Biochemist: The target is bacterial dihydrofolate reductase.

Target sequence: MTRAPLAIVVAIGDGGVIGINGELPWRIPEDMRHFKSVTMGHAIVMGRKTFESIGKPLPGRRNVVVSRSPSFSAPGCDVVASFEEAVALARQTDDEPRIIGGSSIYEAALPVATRIFLTEVHRKLEGDTFFPAFDRSEWREVDRRKGESEGVEFVALER

Starting minibinder sequence: EEEEKTLASLYTFLYFRGPPPLRADKGGNILYDDDGKKYKVDPKDKEEFKKMYKEAKEIAEED

The two are predicted to dock like this:
């Protein structure tokens, strides 16, 4: 099945952990560099909770926030009611938008995404937010680079 | 209004936004965002924050 380009950007700890209390469960500056590198100049699509942890639009990127809440406001961002609307809007200016979370947005993205910029964090960490289960066999690993940080690898998955 | 930030919260902020809008005083104790909103860092986390902020600044200045 042919899909239009769409990239997920995510760092995942042991057990699928991506967050705790609205925050990242690790402190890995190397992953900070990676996130900037793969998102800068692109449209980024995120859920309400992810935007709330950020607090403001990310500079140099078109910020699209998915929220169905009529009371939600994100000045400087494009706010839309659905993932599908967010992707359609992002594609007006970006041939391959970046999906940056959280878990419900990743869940919506997985059936249609064509690339994952995956940071594997091989650490046991407390978390309350997890990346959705997905079938890795559908994905081709096209790159893997061991990071300098303990247990960190940067992986590119495509299909 | 002044808000206390944990290391995890500051890392998450720096991870997404980078430091240019976020500024610290000479001692690294008070932070300001691009709206002038003030934050503070627990004194016990000050040295780790300074290190983290320096790394984030270096990353922001790449490219």

All structures and effects of sequence changes here are inferred from computed predictions, not measured. What does L7F/E62Y do to the binder in round 1?

Structural biologist: Predicted affinity is lower. In the parent, L7 on helix 1 rests against target R27, while E62 on helix 2 forms a salt bridge with target R33 and a backbone hydrogen bond to target K36. Tyrosine cannot keep that charge pair, but the variant has no reliable pose, and either swap could be responsible.

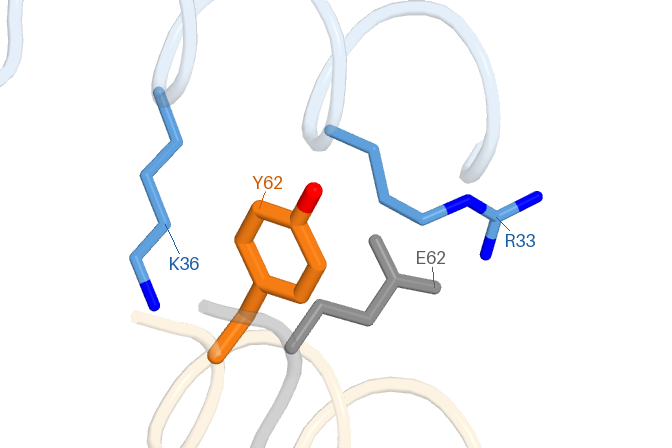
E62Y beside target R33 and K36, with the old side chain gray, the new one orange and target residues blue. Dashes in these pictures mark polar contacts in a single prediction; the text goes by what most predictions agree on, which may be fewer bonds.

Biochemist: How does R17Y/E48Y/E62D fare in round 2?

Structural biologist: It is expected to hurt. Binder R17 lies against target I54 and K56, and binder E48 and E62 pair with target R27 and R33, respectively. Removing one acid and shortening the other may weaken those pairings, though the new contacts are uncertain.

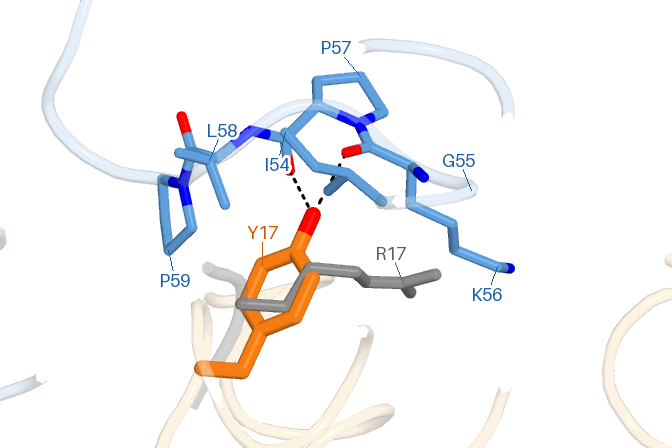
R17Y near target I54, K56, L58 and P59.

Biochemist: And L14G/D34Y/E55I in round 3?

Structural biologist: The calculation disfavors it. Binder L14 and E55 touch target M32 and P29, and the binder's loop residue D34 pairs with target K56. No dependable placement emerges, but glycine could loosen helix 1, and tyrosine gives up the loop's charge pair at 34.

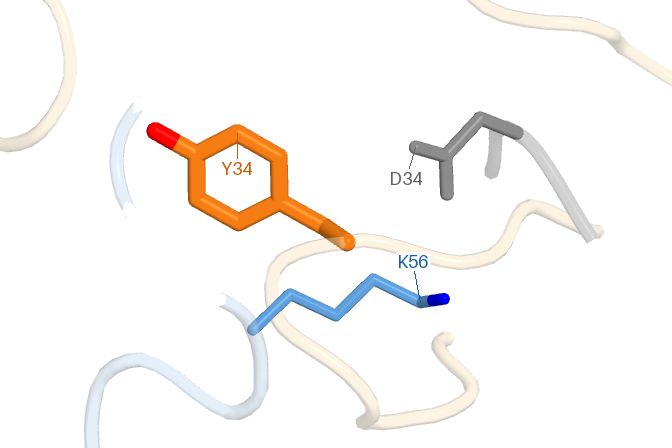
D34Y near target K56, with the variant overlaid on the parent's pose.

Biochemist: Round 4 brings T6S/Y11R/I59V. What happens?

Structural biologist: The predicted effect is negative. Binder T6 only grazes target E23, but binder Y11 nestles among target L24, W26, R27, I28 and M32, and binder I59 covers target P29, M32 and R33. Putting a charge in place of the ring, or trimming I59, plausibly spoils that packing, although the variant's pose is too uncertain to tell.

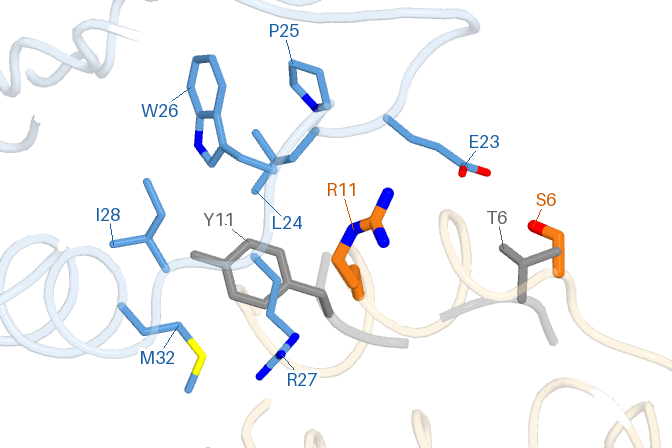
Y11R/T6S with target E23 through I28 and M32.

Biochemist: What about L14E/E48D/E55K in round 5?

Structural biologist: It is expected to be a weaker binder, so the starting design remains the parent. An acid replaces the leucine touching target M32, the partner of target R27 shortens, and the residue against target P29 turns positive. That lysine may be unwelcome near the target's arginines, but there is no trustworthy pose to confirm it.

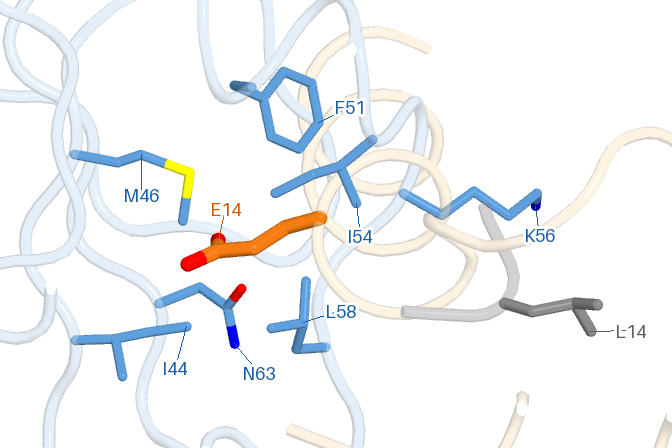
L14E overlaid on the parent's pose, with target residues including F51, I54 and L58.

Biochemist: What comes of K5I/K26E in round 6?

Structural biologist: Predicted affinity is higher, and this becomes the parent. Neither binder loop position contacts the target steadily, before or after. Elsewhere, binder S9 gains a hydrogen bond to target E23, and binder M52 settles against target R27. Binder R17 leaves target I54, and binder D34 and E48 lose their salt bridges. The effect seems indirect, and these mixed changes don't clearly explain it.

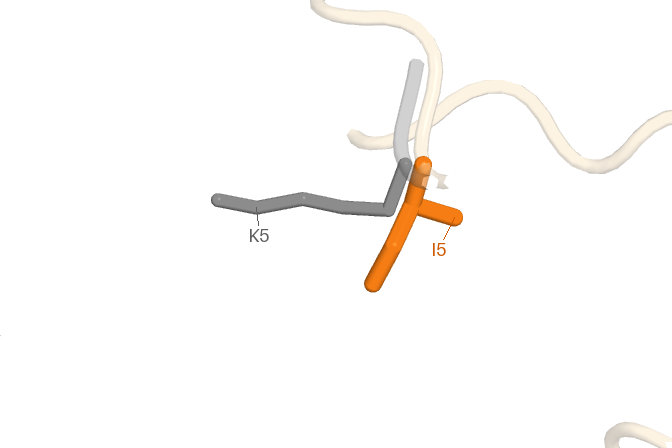
K5I, with no target residue close enough to draw.

Biochemist: How does Y11E/G28K/K46R compare in round 7?

Structural biologist: Predicted affinity is far lower. Binder G28 and K46 have no stable target contacts in the parent, so suspicion falls on position 11. Glutamate would be a poor substitute for a ring lying against the target's nonpolar L24, I28 and M32, though the variant cannot be placed reliably.

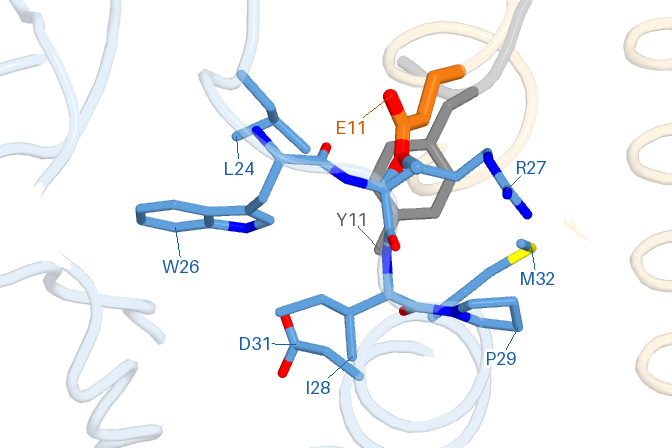
Y11E among target L24, W26, I28, D31 and M32.

Biochemist: And round 8, S9K/I59Y?

Structural biologist: It is strongly disfavored by the calculation. It replaces both the serine bonded to target E23 and the isoleucine fitted against target P29, M32 and R33. Tyrosine may be too bulky there, but with the new arrangement unresolved, I can't separate the two swaps.

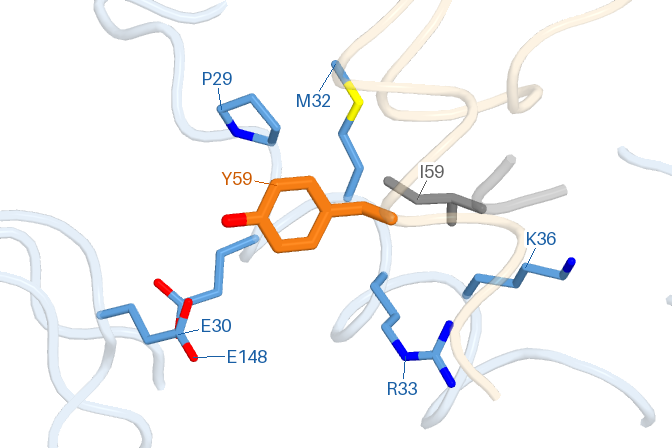
I59Y near target P29, M32, R33 and K36.

Biochemist: Round 9 has Y11F/P19A/A24I. What is the result?

Structural biologist: It is expected to help, and all three swaps carry forward. Binder F11 loses tyrosine's hydrogen bond to the backbone of target I28, yet keeps its packing partners and adds target P29. That suggests the ring matters more than the hydroxyl. Binder R17 also regains target I54, and binder D34 pairs with target K56 again. Binder positions 19, in a loop, and 24, on a strand, make no steady target contact either way, but could contribute through the fold.

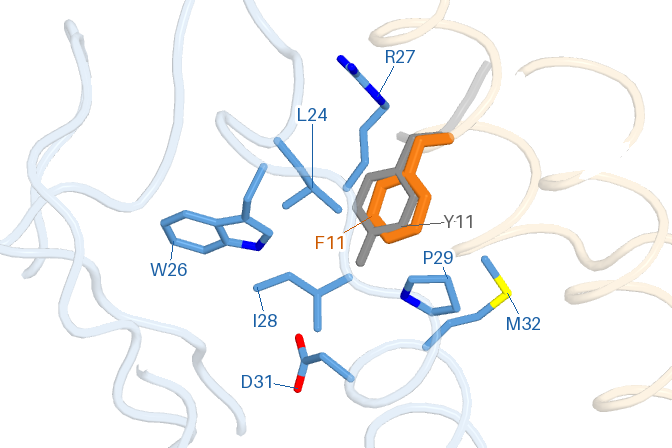
Y11F among target L24, W26, I28, P29 and M32.

Biochemist: What does T6S/I59W/E62H do in round 10?

Structural biologist: The predicted effect is strongly negative. Binder T6 hardly reaches target E23, so the helix 2 swaps seem likelier causes. Tryptophan may crowd the target's P29, M32 and R33, and histidine lacks the negative charge that pairs with R33. The modelled complex is too uncertain to check either idea.

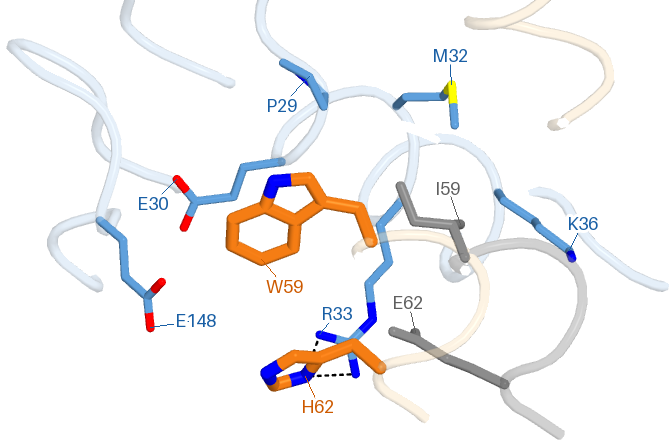
I59W/E62H beside target P29, M32, R33 and K36.

Biochemist: How about A56L/I59V in round 11?

Structural biologist: This is expected to be a much weaker binder. Binder A56 and I59 sit about a turn apart on helix 2, both against target M32. Enlarging one and shrinking the other keeps them nonpolar but yields no convincing pose, so shape probably matters here as well as hydrophobicity.

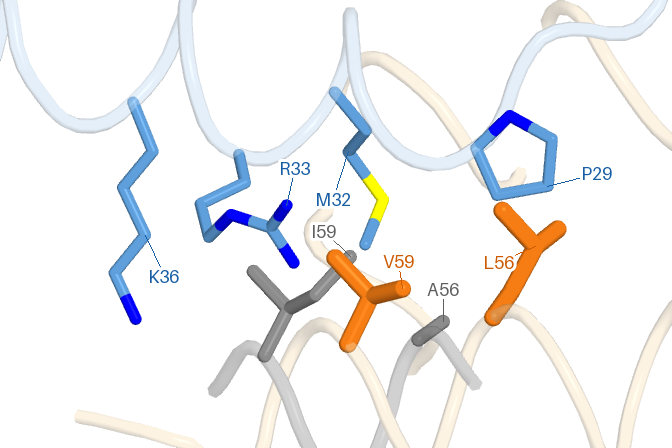
A56L/I59V with target P29, M32, R33 and K36.

Biochemist: And F11M/A56G/I59Y in round 12?

Structural biologist: It is expected to hurt considerably. All three parent residues touch target M32, and where their replacements sit is unclear. Methionine lacks the flat ring, glycine removes a methyl group and tends to destabilize helices, and tyrosine adds bulk. Any of these could disturb the patch.

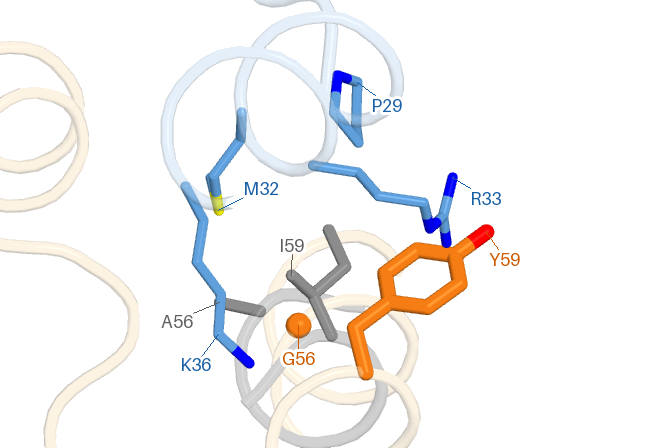
A56G/I59Y overlaid on the parent's pose, near target P29, M32, R33 and K36.

Biochemist: Where does F11W/F16V/R17V land in round 13?

Structural biologist: Far lower in predicted affinity. In the parent, F11 fits by target W26 and I28, F16 meets target F35, I54 and L58, and R17 reaches target I54 and K56. Tryptophan may overfill its site, while the valines offer less reach and suit a helix less well. Without a credible pose, that remains inference.

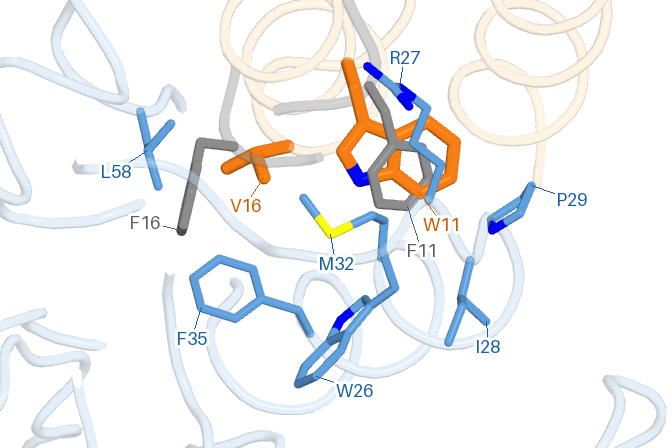
F11W/F16V with target W26, I28, M32, F35 and L58.

Biochemist: What is the outcome of L7Q/I59E in round 14?

Structural biologist: The calculation disfavors it heavily. Binder L7 leans on target R27, and binder I59 on target P29, M32 and R33. Both swaps make a nonpolar contact polar, and no clear binding mode survives. Even beside the target's arginines, these positions may be valued mainly for packing.

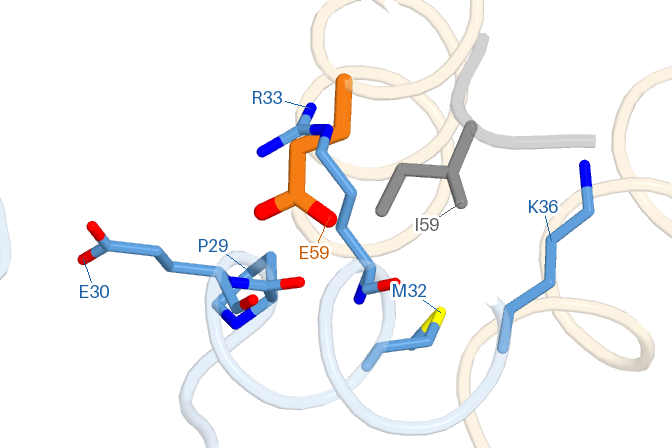
I59E overlaid on the parent's pose, beside target P29, E30, M32 and R33.

Biochemist: Round 15 is R17M/G28K. How does it do?

Structural biologist: The predicted effect is positive, making this the parent. Binder R17 holds a positive charge close to target K56. Methionine keeps the contacts with target I54 and K56, adds target P59 and presumably relieves the repulsion. Binder loop position 28 still has no lasting target contact, though its share isn't isolated. Meanwhile, binder L14 and M52 lose touch with target M32 and R27.

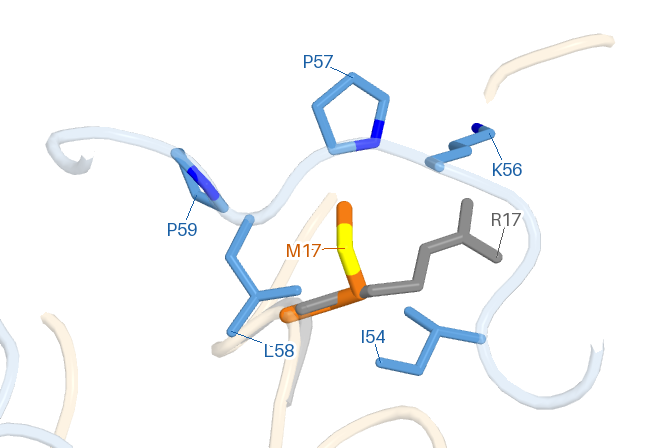
R17M beside target I54, K56 and P59.

Biochemist: And F11L/E62W in round 16?

Structural biologist: Predicted affinity is much lower. Leucine may not fill the space binder F11 occupies between target L24 and M32, and tryptophan forfeits binder E62's salt bridge with target R33. The variant's contacts can't be assigned, and neither swap can be blamed alone.

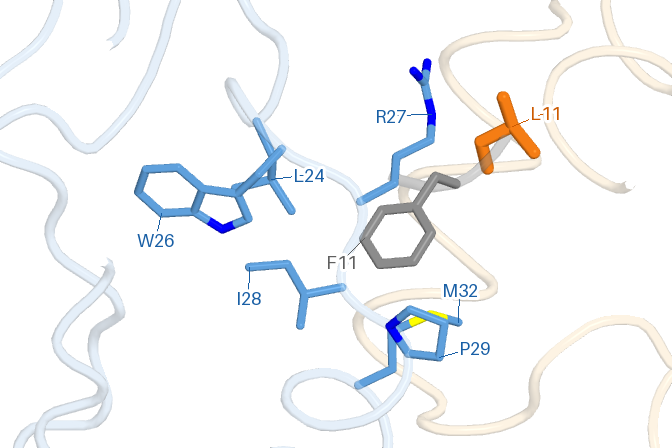
F11L among target L24, W26, I28, P29 and M32.

Biochemist: Which design is best overall?

Structural biologist: The one from round 15, carrying K5I/Y11F/R17M/P19A/A24I/K26E/G28K. It is expected to be a much stronger binder than the start, and its interface is modelled with confidence.

Its sequence: EEEEITLASLFTFLYFMGAPPLRIDEGKNILYDDDGKKYKVDPKDKEEFKKMYKEAKEIAEED

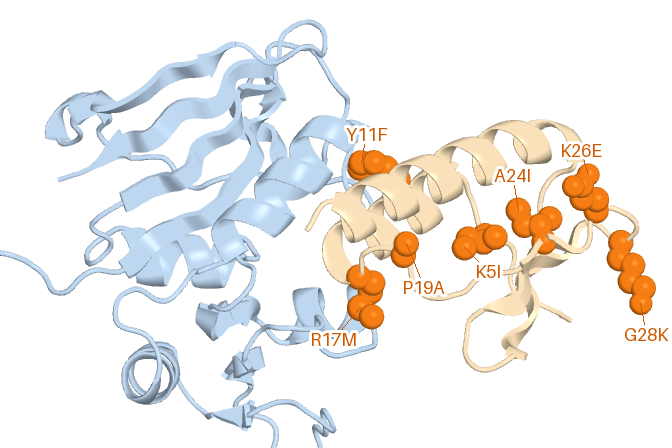
The whole final complex, with the target pale blue, the binder pale orange and side chains that differ from the start as orange spheres.

Biochemist: So what does this target want from a binder?

Structural biologist: The predictions favor a closely fitted nonpolar core. On binder helix 1, that means phenylalanine at 11 against target L24, W26 through P29 and M32, F16 against target F35, I54 and L58, and neutral methionine at 17 beside target K56. Binder T12 hydrogen-bonds to the backbone of target L24, and binder Y15 to target D31, though neither is varied. On helix 2, the favored design keeps small A56 and branched I59 against target M32. Around this core it keeps acids, with binder D34 and D35 facing target K56 and binder E62 facing target R33.

The predictions disfavor every variant that replaces binder I59 or E62, or puts a charged, aliphatic or larger side chain at 11. Those swaps always come with others, so they are changes to be wary of, with no individual cost established.